# An antibody Fv against the VapC45 PIN-like domain

The binder covers a helix on the VapC45 PIN-like domain-containing protein from Sphaerotilaceae, along with the loop and strand that follow it and a further loop near the C-terminus. The heavy chain's CDR-H2 lies across the helix and that further loop, while the light chain's CDR-L3 meets the end of the helix.

Target sequence: MALNLKFLFDNNLSPHLAAGMAEFSKTDVRVAQVVHLRSRFAANTPDEIWLPALATEGGWSIISCDQFKKTTAERELVRRHGLCVFVLDKQWAGKPFWEMSANFVTWWPTILGVAELTSKAAYRVPYKRQGQKTLEQIRA

Starting design: VH: QVQLQESGPGLVKPSETLSLTCTVSGFSISGNPLHWVRQAPGKGLEWLGVILSDGFTLYNTPFTSRLTISVDTSKNQFSLKLSSVTAADTAVYYCARSLYDYFAHWGQGTLVTVSS VL: EIVLTQSPDFQSVTPKEKVTITCRASQSVRNHLHWYQQKPDQSPKLLIKHASQLESGIPSRFSGSGSGTDFTLTINSLEAEDAATYYCQQFYELPATFGQGTKLEIK

Backbone model:
Amino acid sequence: MALNLKFLFDNNLSPHLAAGMAEFSKTDVRVAQVVHLRSRFAANTPDEIWLPALATEGGWSIISCDQFKKTTAERELVRRHGLCVFVLDKQWAGKPFWEMSANFVTWWPTILGVAELTSKAAYRVPYKRQGQKTLEQIRA
Amino acid sequence: QVQLQESGPGLVKPSETLSLTCTVSGFSISGNPLHWVRQAPGKGLEWLGVILSDGFTLYNTPFTSRLTISVDTSKNQFSLKLSSVTAADTAVYYCARSLYDYFAHWGQGTLVTVSS
Amino acid sequence: EIVLTQSPDFQSVTPKEKVTITCRASQSVRNHLHWYQQKPDQSPKLLIKHASQLESGIPSRFSGSGSGTDFTLTINSLEAEDAATYYCQQFYELPATFGQGTKLEIK
């Protein structure tokens, strides 16, 4: 059966980055969808609504940003519902769009590798890729 | 034909570093997640860690301070180093390739005994 | 970490009989549960993937069922070469874990 990886960029990330990654991902048979939160849910939909919805569908990984701090309750909700989450650390904040986007593309193979390997995980993605050999697992 | 084969010393002294190599044929290591799994004599299977297709590693928590998995793409090999070994590290060591979240291909295994 | 508990630990079985081995996960792994056969002095061999999908080249007397936390491996007419230890495995979340094993012997 073909691998059917699905990725959702949450509200704090650019819908343009999500659309660009969706287009690039057409070259990879492992990836079925890349979407921004607003393409699936209304702008003010609470996490308590859309997170369980994705967990019920299965196969979703969430790309999130730590710029605005995640609550312990939000992290617990992700863990309880069995989602794979990649949290861009605070160093991603304030970068020009093209610089941040180019840097994100360099992380994409690692994100795919983790998402392909396991269905339930939470990882912090540092901005600087150079010198990194592993990802920090976030424990909730 | 996909094949994985472990090699390395069968005897390691306590406190030293256990070092194994897995030689792979029938596929390229640069595109595949590759794992080490061990089995103590008469016991079950224990996952140690994985090296992802881009060279990133994920380790099982008890081993994060002692385990290194690395690749040599020019030789189509990947390796395990486990530092500060004790008798508890005596096991058959397997290399394995995953497809999705299951281990589709396994090496034959090599016994490593940690003994004074 | 997800603990997988198999039952029974050991079973002595007559050829041609139906054999059932269970695996219980400490939390849901959906259908991400896989089964392996390991004969003495051999590496594990994949039998069933994703709870019920038979691996290519595995005899049809092997089947798997279950989802969530409760899974079953069935051998529907045991043959002598099926004497082995059987393991369930998940990688639904890190770390990958295995059941403790079920050893089958032929009477």
């Amino acid at each position: 059966m073909a691998l059917n990886l699905k990725f959702l960029f949450d509200n704090n990330l650019s819908p343009h980055l999500a659309a660009g990654m969706a287009e690039f991902s057409k070259t990879d048979v492992r990836v079925a969808q890349v979407v921004h939160l607003r393409s699936r849910f209304a702008a003010n939909t609470p996490d308590e609504i859309w997170l369980p919805a994705l967990a019920t569908e299965g196969g979703w990984s969430i790309i999130s940003c730590d710029q605005f701090k995640k609550t312990t309750a939000e992290r617990e909700l992700v863990r309880r519902h069995g989602l794979c989450v990649f949290v861009l650390d605070k160093q991603w904040a304030g970068k020009p769009f093209w610089e941040m986007s180019a840097n994100f593309v360099t992380w994409w193979p690692t994100i795919l590798g983790v998402a392909e390997l396991t269905s339930k995980a939470a990882y912090r993605v540092p901005y600087k890729r150079q010198g990194q050999k592993t990802l920090e697992q976030i424990r909730a | 034909q996909v094949q994985l084969q472990e090699s390395g010393p069968g005897l390691v002294k306590p406190s030293e570093t256990l070092s194994l190599t897995c030689t792979v044929s029938g596929f390229s290591i640069s595109g595949n997640p590759l794992h080490w799994v061990r089995q103590a004599p008469g016991k079950g299977l224990e996952w140690l860690g994985v090296i992802l297709s881009d060279g990133f590693t994920l380790y099982n928590t008890p081993f994060t301070s002692r385990l290194t998995i690395s690749v040599d793409t020019s030789k189509n090999q990947f390796s395990l180093k486990l530092s500060s070994v004790t008798a508890a590290d005596t096991a058959v060591y397997y290399c394995a390739r995953s497809l999705y979240d299951y281990f589709a291909h396994w090496g034959q295994g090599t016994l490593v005994t940690v003994s004074s | 970490e997800i603990v997988l508990t198999q039952s029974p630990d050991f079973q002595s079985v007559t050829p041609k009989e139906k054999v059932t081995i269970t695996c219980r996960a400490s939390q849901s792994v959906r259908n991400h549960l896989h089964w392996y056969q390991q004969k003495p002095d051999q590496s594990p061999k994949l039998l069933i993937k994703h709870a019920s999908q038979l691996e290519s080249g595995i005899p049809s007397r092997f089947s798997g069922s279950g989802s969530g936390t409760d899974f079953t491996l069935t051998i529907n007419s045991l043959e002598a070469e099926d004497a082995a230890t059987y393991y369930c495995q998940q990688f639904y979340e890190l770390p990958a874990t295995f059941g403790q094993g079920t050893k089958l012997e032929i009477k």

All structures and binding outcomes here come from computation, and none has been measured. Residues are numbered sequentially along each chain, without an antibody numbering scheme. Each step mutates the running best, which at first is the starting design.

## Step 1: heavy Asp54Ser/Phe56Trp

Heavy Asp54 in CDR-H2 rests on target Pro109 and Thr110, hydrogen-bonds to Thr110 and forms a salt bridge with Arg129. Heavy Phe56 lies against target Trp107, Thr110, Arg129 and Gln132 through Leu135.

The pair is predicted to impair binding severely and is dropped. The variant has no reliable pose. Serine gives up the charge and tryptophan adds bulk, so either or both could be responsible.

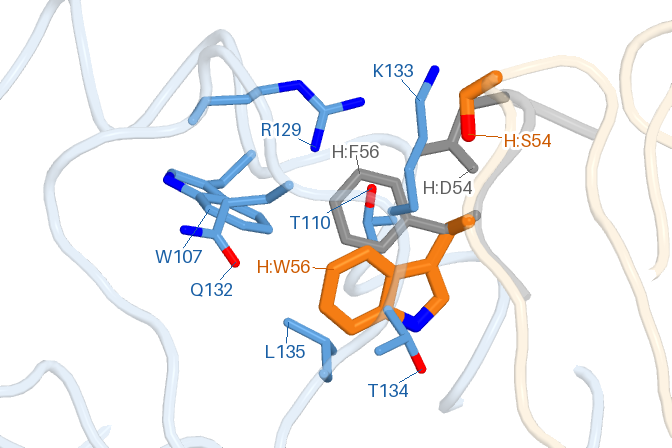
Heavy Asp54Ser/Phe56Trp is laid onto the earlier pose near target Trp107, Thr110 and Arg129, with old side chains gray, new ones orange and target residues blue. Each close-up shows one of several predicted models, with close polar atoms joined by dashes; the text counts only contacts that most of the models share.

## Step 2: heavy Leu58Val

Heavy Leu58 in CDR-H2 packs against Tyr123 on the target's strand. The Leu58Val variant is expected to bind far worse, so leucine stays. The complex cannot be placed with confidence. Valine is shorter and branches closer to the backbone, so it may fail to reach the ring.

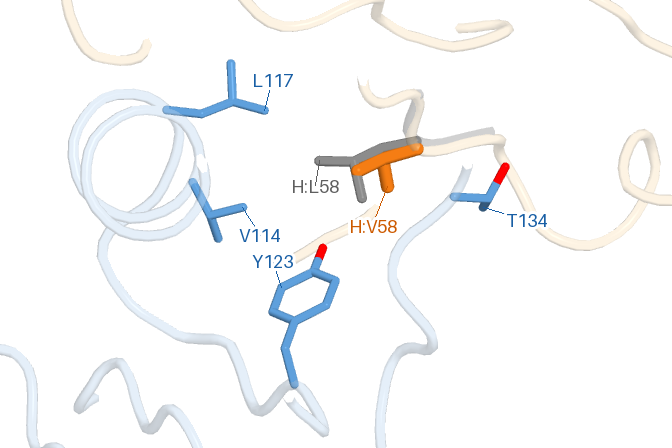
Heavy Leu58Val is shown with target Val114, Leu117, Tyr123 and Thr134.

## Step 3: light Arg30Ser

Light Arg30 in CDR-L1 hydrogen-bonds to the backbone of target Ala55. If tested, Arg30Ser is expected to come out level with the running best, which stands.

Serine makes no lasting contact. Light Phe91, Tyr92 and Glu93 lose backbone hydrogen bonds to target Thr118, though Phe91 gains packing there. The arginine's bond appears dispensable.

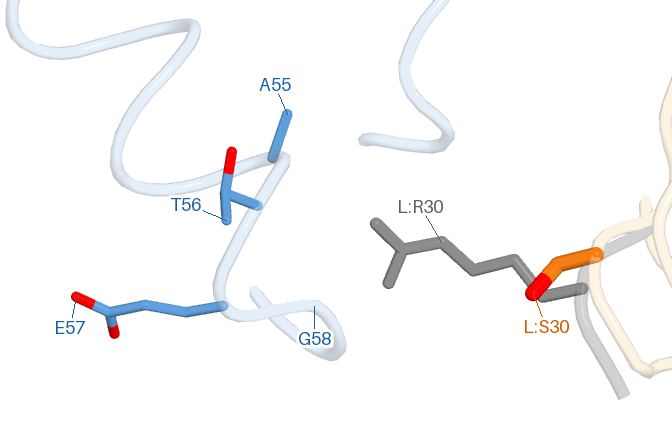
Light Arg30Ser is shown beside target Ala55 through Gly58.

## Step 4: light Phe91Tyr

Light Phe91 in CDR-L3 sits against target Leu117, and its backbone hydrogen-bonds to Thr118. Against the running best, Phe91Tyr ranks far lower for predicted binding and is discarded. No dependable pose emerges. The only addition is a hydroxyl, which may lack room or a polar partner beside the leucine.

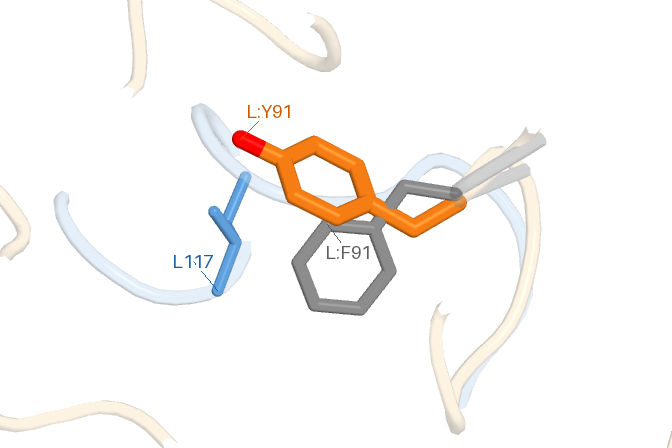
Light Phe91Tyr is laid onto the earlier pose beside target Leu117.

## Step 5: heavy Gly55Glu

Heavy Gly55 in CDR-H2 has no persistent contact with the target. Gly55Glu makes essentially no difference to predicted binding, and glycine stays.

Glutamate also finds no partner. Heavy Phe56 loses its packing on target Lys133, and heavy Thr57 loses its backbone bonds to Lys133 and Thr134. These losses may be offset as heavy Leu58 reaches target Thr134 and light Gln27 touches and hydrogen-bonds to target Arg79.

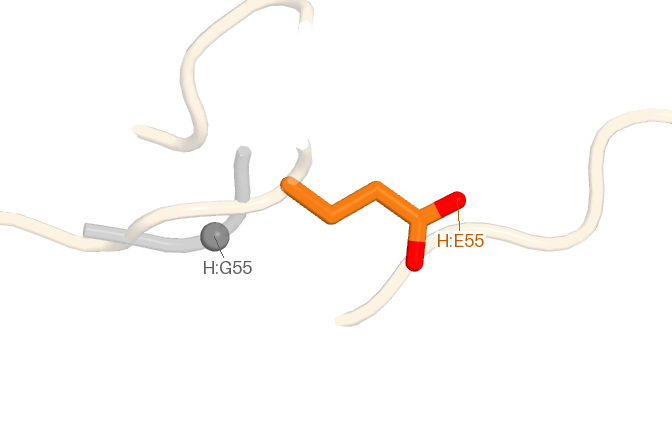
Heavy Gly55Glu is shown with no target residue near enough to draw.

## Step 6: heavy Asp101Glu

Heavy Asp101 in CDR-H3 only grazes target Glu116 and Leu117. The Asp101Glu variant is predicted to bind worse and is set aside. Its pose is uncertain, so contacts cannot explain the loss, though the longer side chain may crowd the end of the helix.

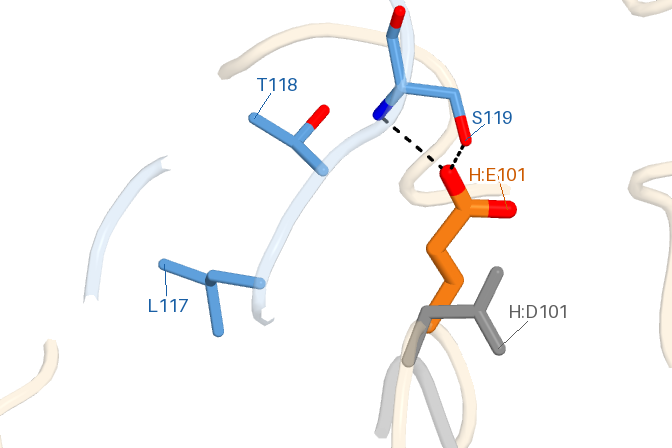
Heavy Asp101Glu is shown with target Leu117, Thr118 and Ser119.

## Step 7: heavy Asp101Phe

The same aspartate, at the edge of target Glu116 and Leu117, now becomes aromatic. In a test, Asp101Phe would be expected to finish far behind the running best, so aspartate remains. Again the pose is unresolved. Both replacements are larger, and keeping the charge is not enough, which suggests limited space or a role for aspartate in shaping the loop.

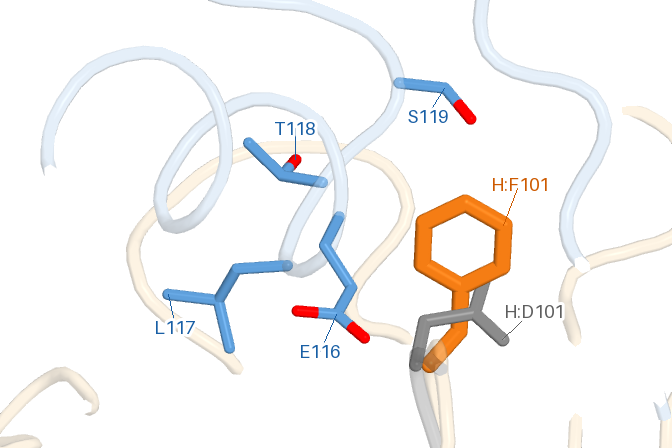
Heavy Asp101Phe is shown with target Glu116 through Ser119.

## Step 8: heavy Phe56Ile

Heavy Phe56 spans target Trp107 and Thr110 on the helix and Arg129 and Gln132 through Leu135 on the loop. Compared with the running best, Phe56Ile ranks far higher for predicted binding and takes its place.

Isoleucine gives up target Trp107 and Leu135 but keeps the rest, and heavy Asp54 gains a backbone hydrogen bond to target Arg129. The smaller side chain probably lets CDR-H2 settle more closely.

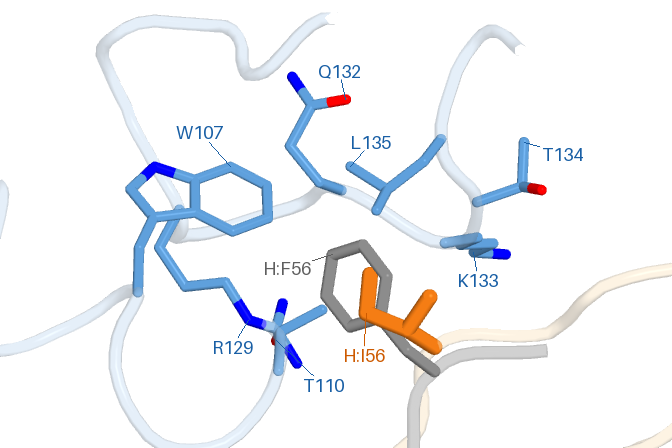
Heavy Phe56Ile is shown among target Trp107, Thr110, Arg129 and Gln132 through Leu135.

## Step 9: heavy Asp54Tyr/Leu58Val

Heavy Asp54 holds target Pro109, Thr110 and Arg129, while heavy Leu58 meets target Tyr123. The double mutation is predicted to weaken binding greatly and is not kept.

No trustworthy pose results. Tyrosine cannot form the salt bridge, but Leu58Val alone already causes a large predicted loss, so the tyrosine's share is unknown.

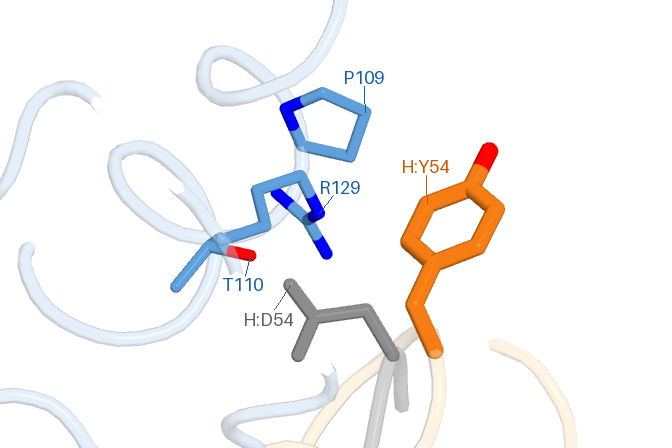
Heavy Asp54Tyr is shown with target Pro109, Thr110 and Arg129.

## Step 10: heavy Pro33His/Thr57Ala

Heavy Pro33 in CDR-H1 makes no stable contact. Heavy Thr57 in CDR-H2 bonds through its backbone to target Lys133 and Thr134, and through its side chain to the Lys133 backbone. The variant is predicted to bind better and becomes the running best.

Histidine lies against target Gly113 and Leu117 and hydrogen-bonds to Glu116, while heavy His35 also reaches Leu117. Alanine keeps only the bonds made by its backbone. Light Tyr92 loses packing on target Lys120, and light Glu93 its backbone bond to Thr118. The new hold on the helix plausibly explains the gain, but neither mutation is tried alone.

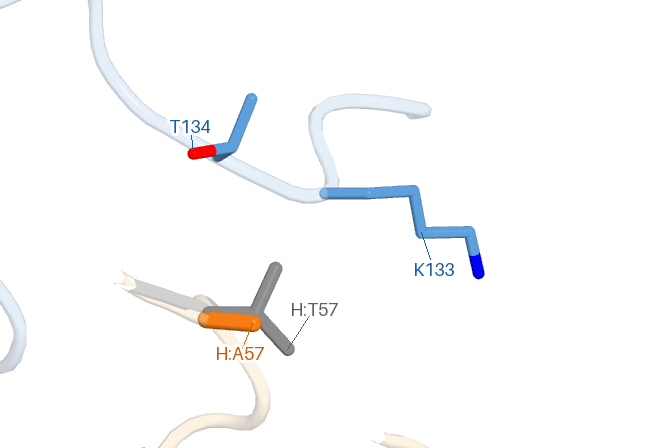
Heavy Thr57Ala is shown with target Lys133 and Thr134.

## Step 11: heavy Tyr100Gly

Heavy Tyr100 in CDR-H3 leans on target Met1 and Leu3. If tested, Tyr100Gly is expected to tie with the running best, which keeps tyrosine.

Glycine merely brushes target Glu116 and Leu117, and heavy His33 gains packing on Glu116. The ring's contact with the N-terminus seems to be worth little, or to be easily offset.

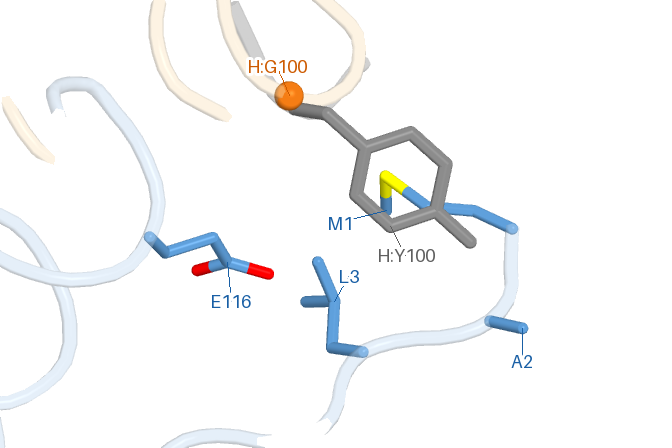
Heavy Tyr100Gly is shown with target Met1, Ala2, Leu3 and Glu116.

## Step 12: light Glu93Gly

Light Glu93 in CDR-L3 lies along target Lys120 and forms a salt bridge with it. Benchmarked against the running best, Glu93Gly ranks about equally for computed binding and is not adopted. Glycine has only faint contact with target Thr118 and Lys120. The bridge may add little because water competes for both charges.

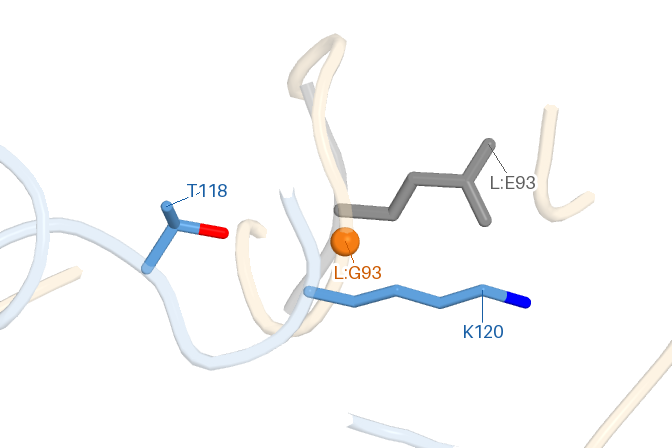
Light Glu93Gly is shown with target Thr118 and Lys120.

## Step 13: heavy Ser98Ile/light His32Ser

Heavy Ser98 in CDR-H3 just reaches target Leu117, and light His32 in CDR-L1 skims target Ser119. Together the mutations are predicted to impair binding, and neither is kept.

Isoleucine packs against Leu117, while the new serine has no steady partner. Heavy His33 gains packing on target Glu116, and light Tyr92 and Glu93 recover the contacts lost in step 10. These gains do not explain the decline, and either mutation could be its cause.

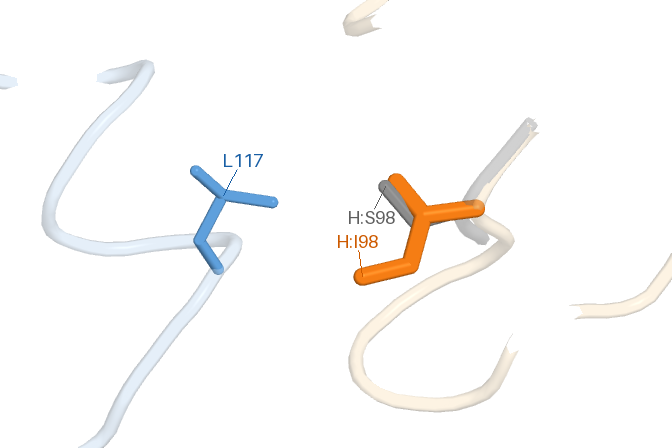
Heavy Ser98Ile is shown beside target Leu117.

## Step 14: light Phe91Ile

Light Phe91 still covers target Leu117 and bonds through its backbone to Thr118. The Phe91Ile variant is predicted to bind about as well, and phenylalanine stays.

Isoleucine preserves both interactions, while light Tyr92 gains packing on target Lys120 and light Leu94 on target Leu117. Taken with Phe91Tyr, this suggests that the site needs a nonpolar side chain that fits, with or without a ring.

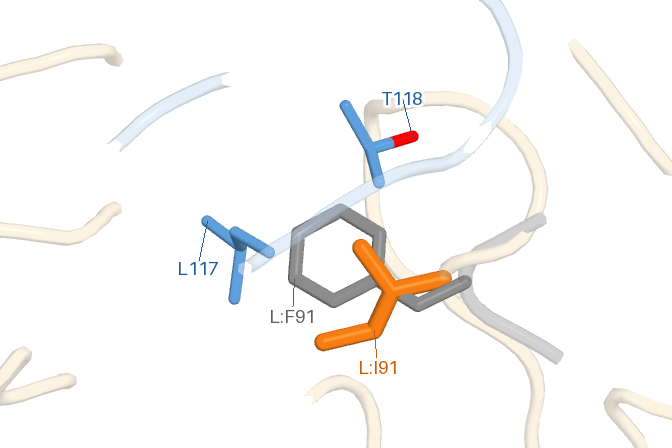
Light Phe91Ile is shown with target Leu117 and Thr118.

## Step 15: heavy Ile56Phe

Heavy Ile56 touches target Thr110, Arg129 and Gln132 through Thr134, and this mutation restores the starting residue. If tested, Ile56Phe is expected to fall behind the running best, so isoleucine stays.

The ring regains target Trp107 and Leu135, but heavy Asp54 loses its backbone bond to target Arg129. This mirrors step 8 and suggests that the seating of the loop matters more than the breadth of packing.

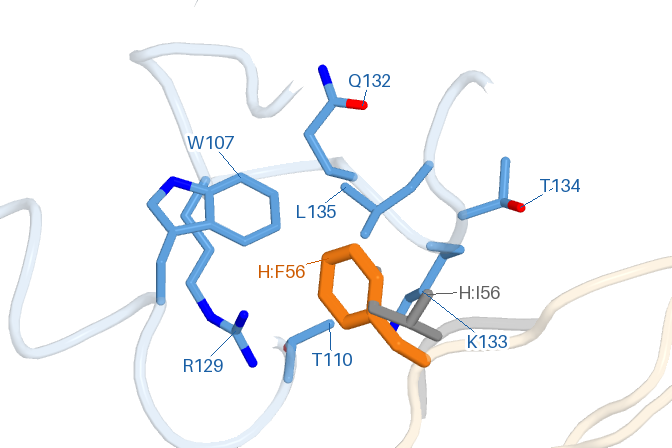
Heavy Ile56Phe is shown among target Trp107, Thr110, Arg129 and Gln132 through Leu135.

## The design carrying heavy Pro33His/Phe56Ile/Thr57Ala

The best design overall comes from step 10 and leaves the light chain unchanged. Its predicted binding is far better than that of the start, and its interface is modelled with confidence.

Final design: VH: QVQLQESGPGLVKPSETLSLTCTVSGFSISGNHLHWVRQAPGKGLEWLGVILSDGIALYNTPFTSRLTISVDTSKNQFSLKLSSVTAADTAVYYCARSLYDYFAHWGQGTLVTVSS VL: EIVLTQSPDFQSVTPKEKVTITCRASQSVRNHLHWYQQKPDQSPKLLIKHASQLESGIPSRFSGSGSGTDFTLTINSLEAEDAATYYCQQFYELPATFGQGTKLEIK

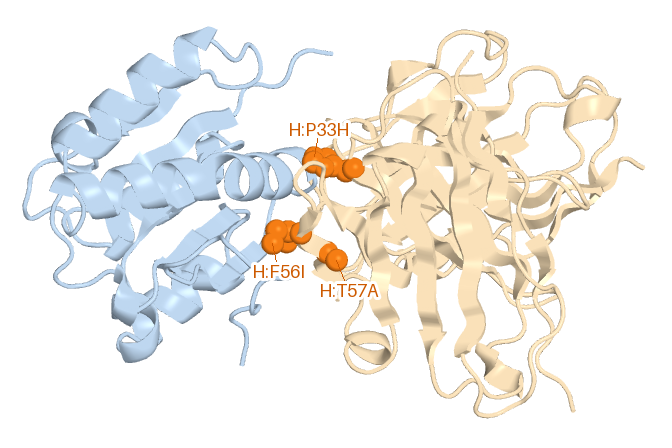
The final complex shows the target in pale blue and the binder in pale orange, with heavy Pro33His/Phe56Ile/Thr57Ala as orange spheres.

## What this target wants from a binder

The predictions favor a closely seated CDR-H2, with isoleucine at heavy 56 and leucine at heavy 58 against target Tyr123. Heavy Asp54 ties together target Thr110 and Arg129 and looks worth keeping, although it is never changed alone. Heavy Ala57 meets target Lys133 and Thr134 through its backbone, and is favored together with heavy His33, which hydrogen-bonds to target Glu116.

Target Leu117 is the other focus, surrounded by heavy His33, His35 and Val50 and by light 91, where phenylalanine or isoleucine serves. The CDR-L3 backbone holds target Thr118 through Lys120. The side chains of light Arg30, light Glu93 and heavy Tyr100 each appear expendable.

The predictions argue against phenylalanine at heavy 56, valine at heavy 58, tyrosine at light 91, larger replacements for heavy Asp101, and the heavy Ser98Ile/light His32Ser pair. On this surface they appear to reward a close fit more than extra contact.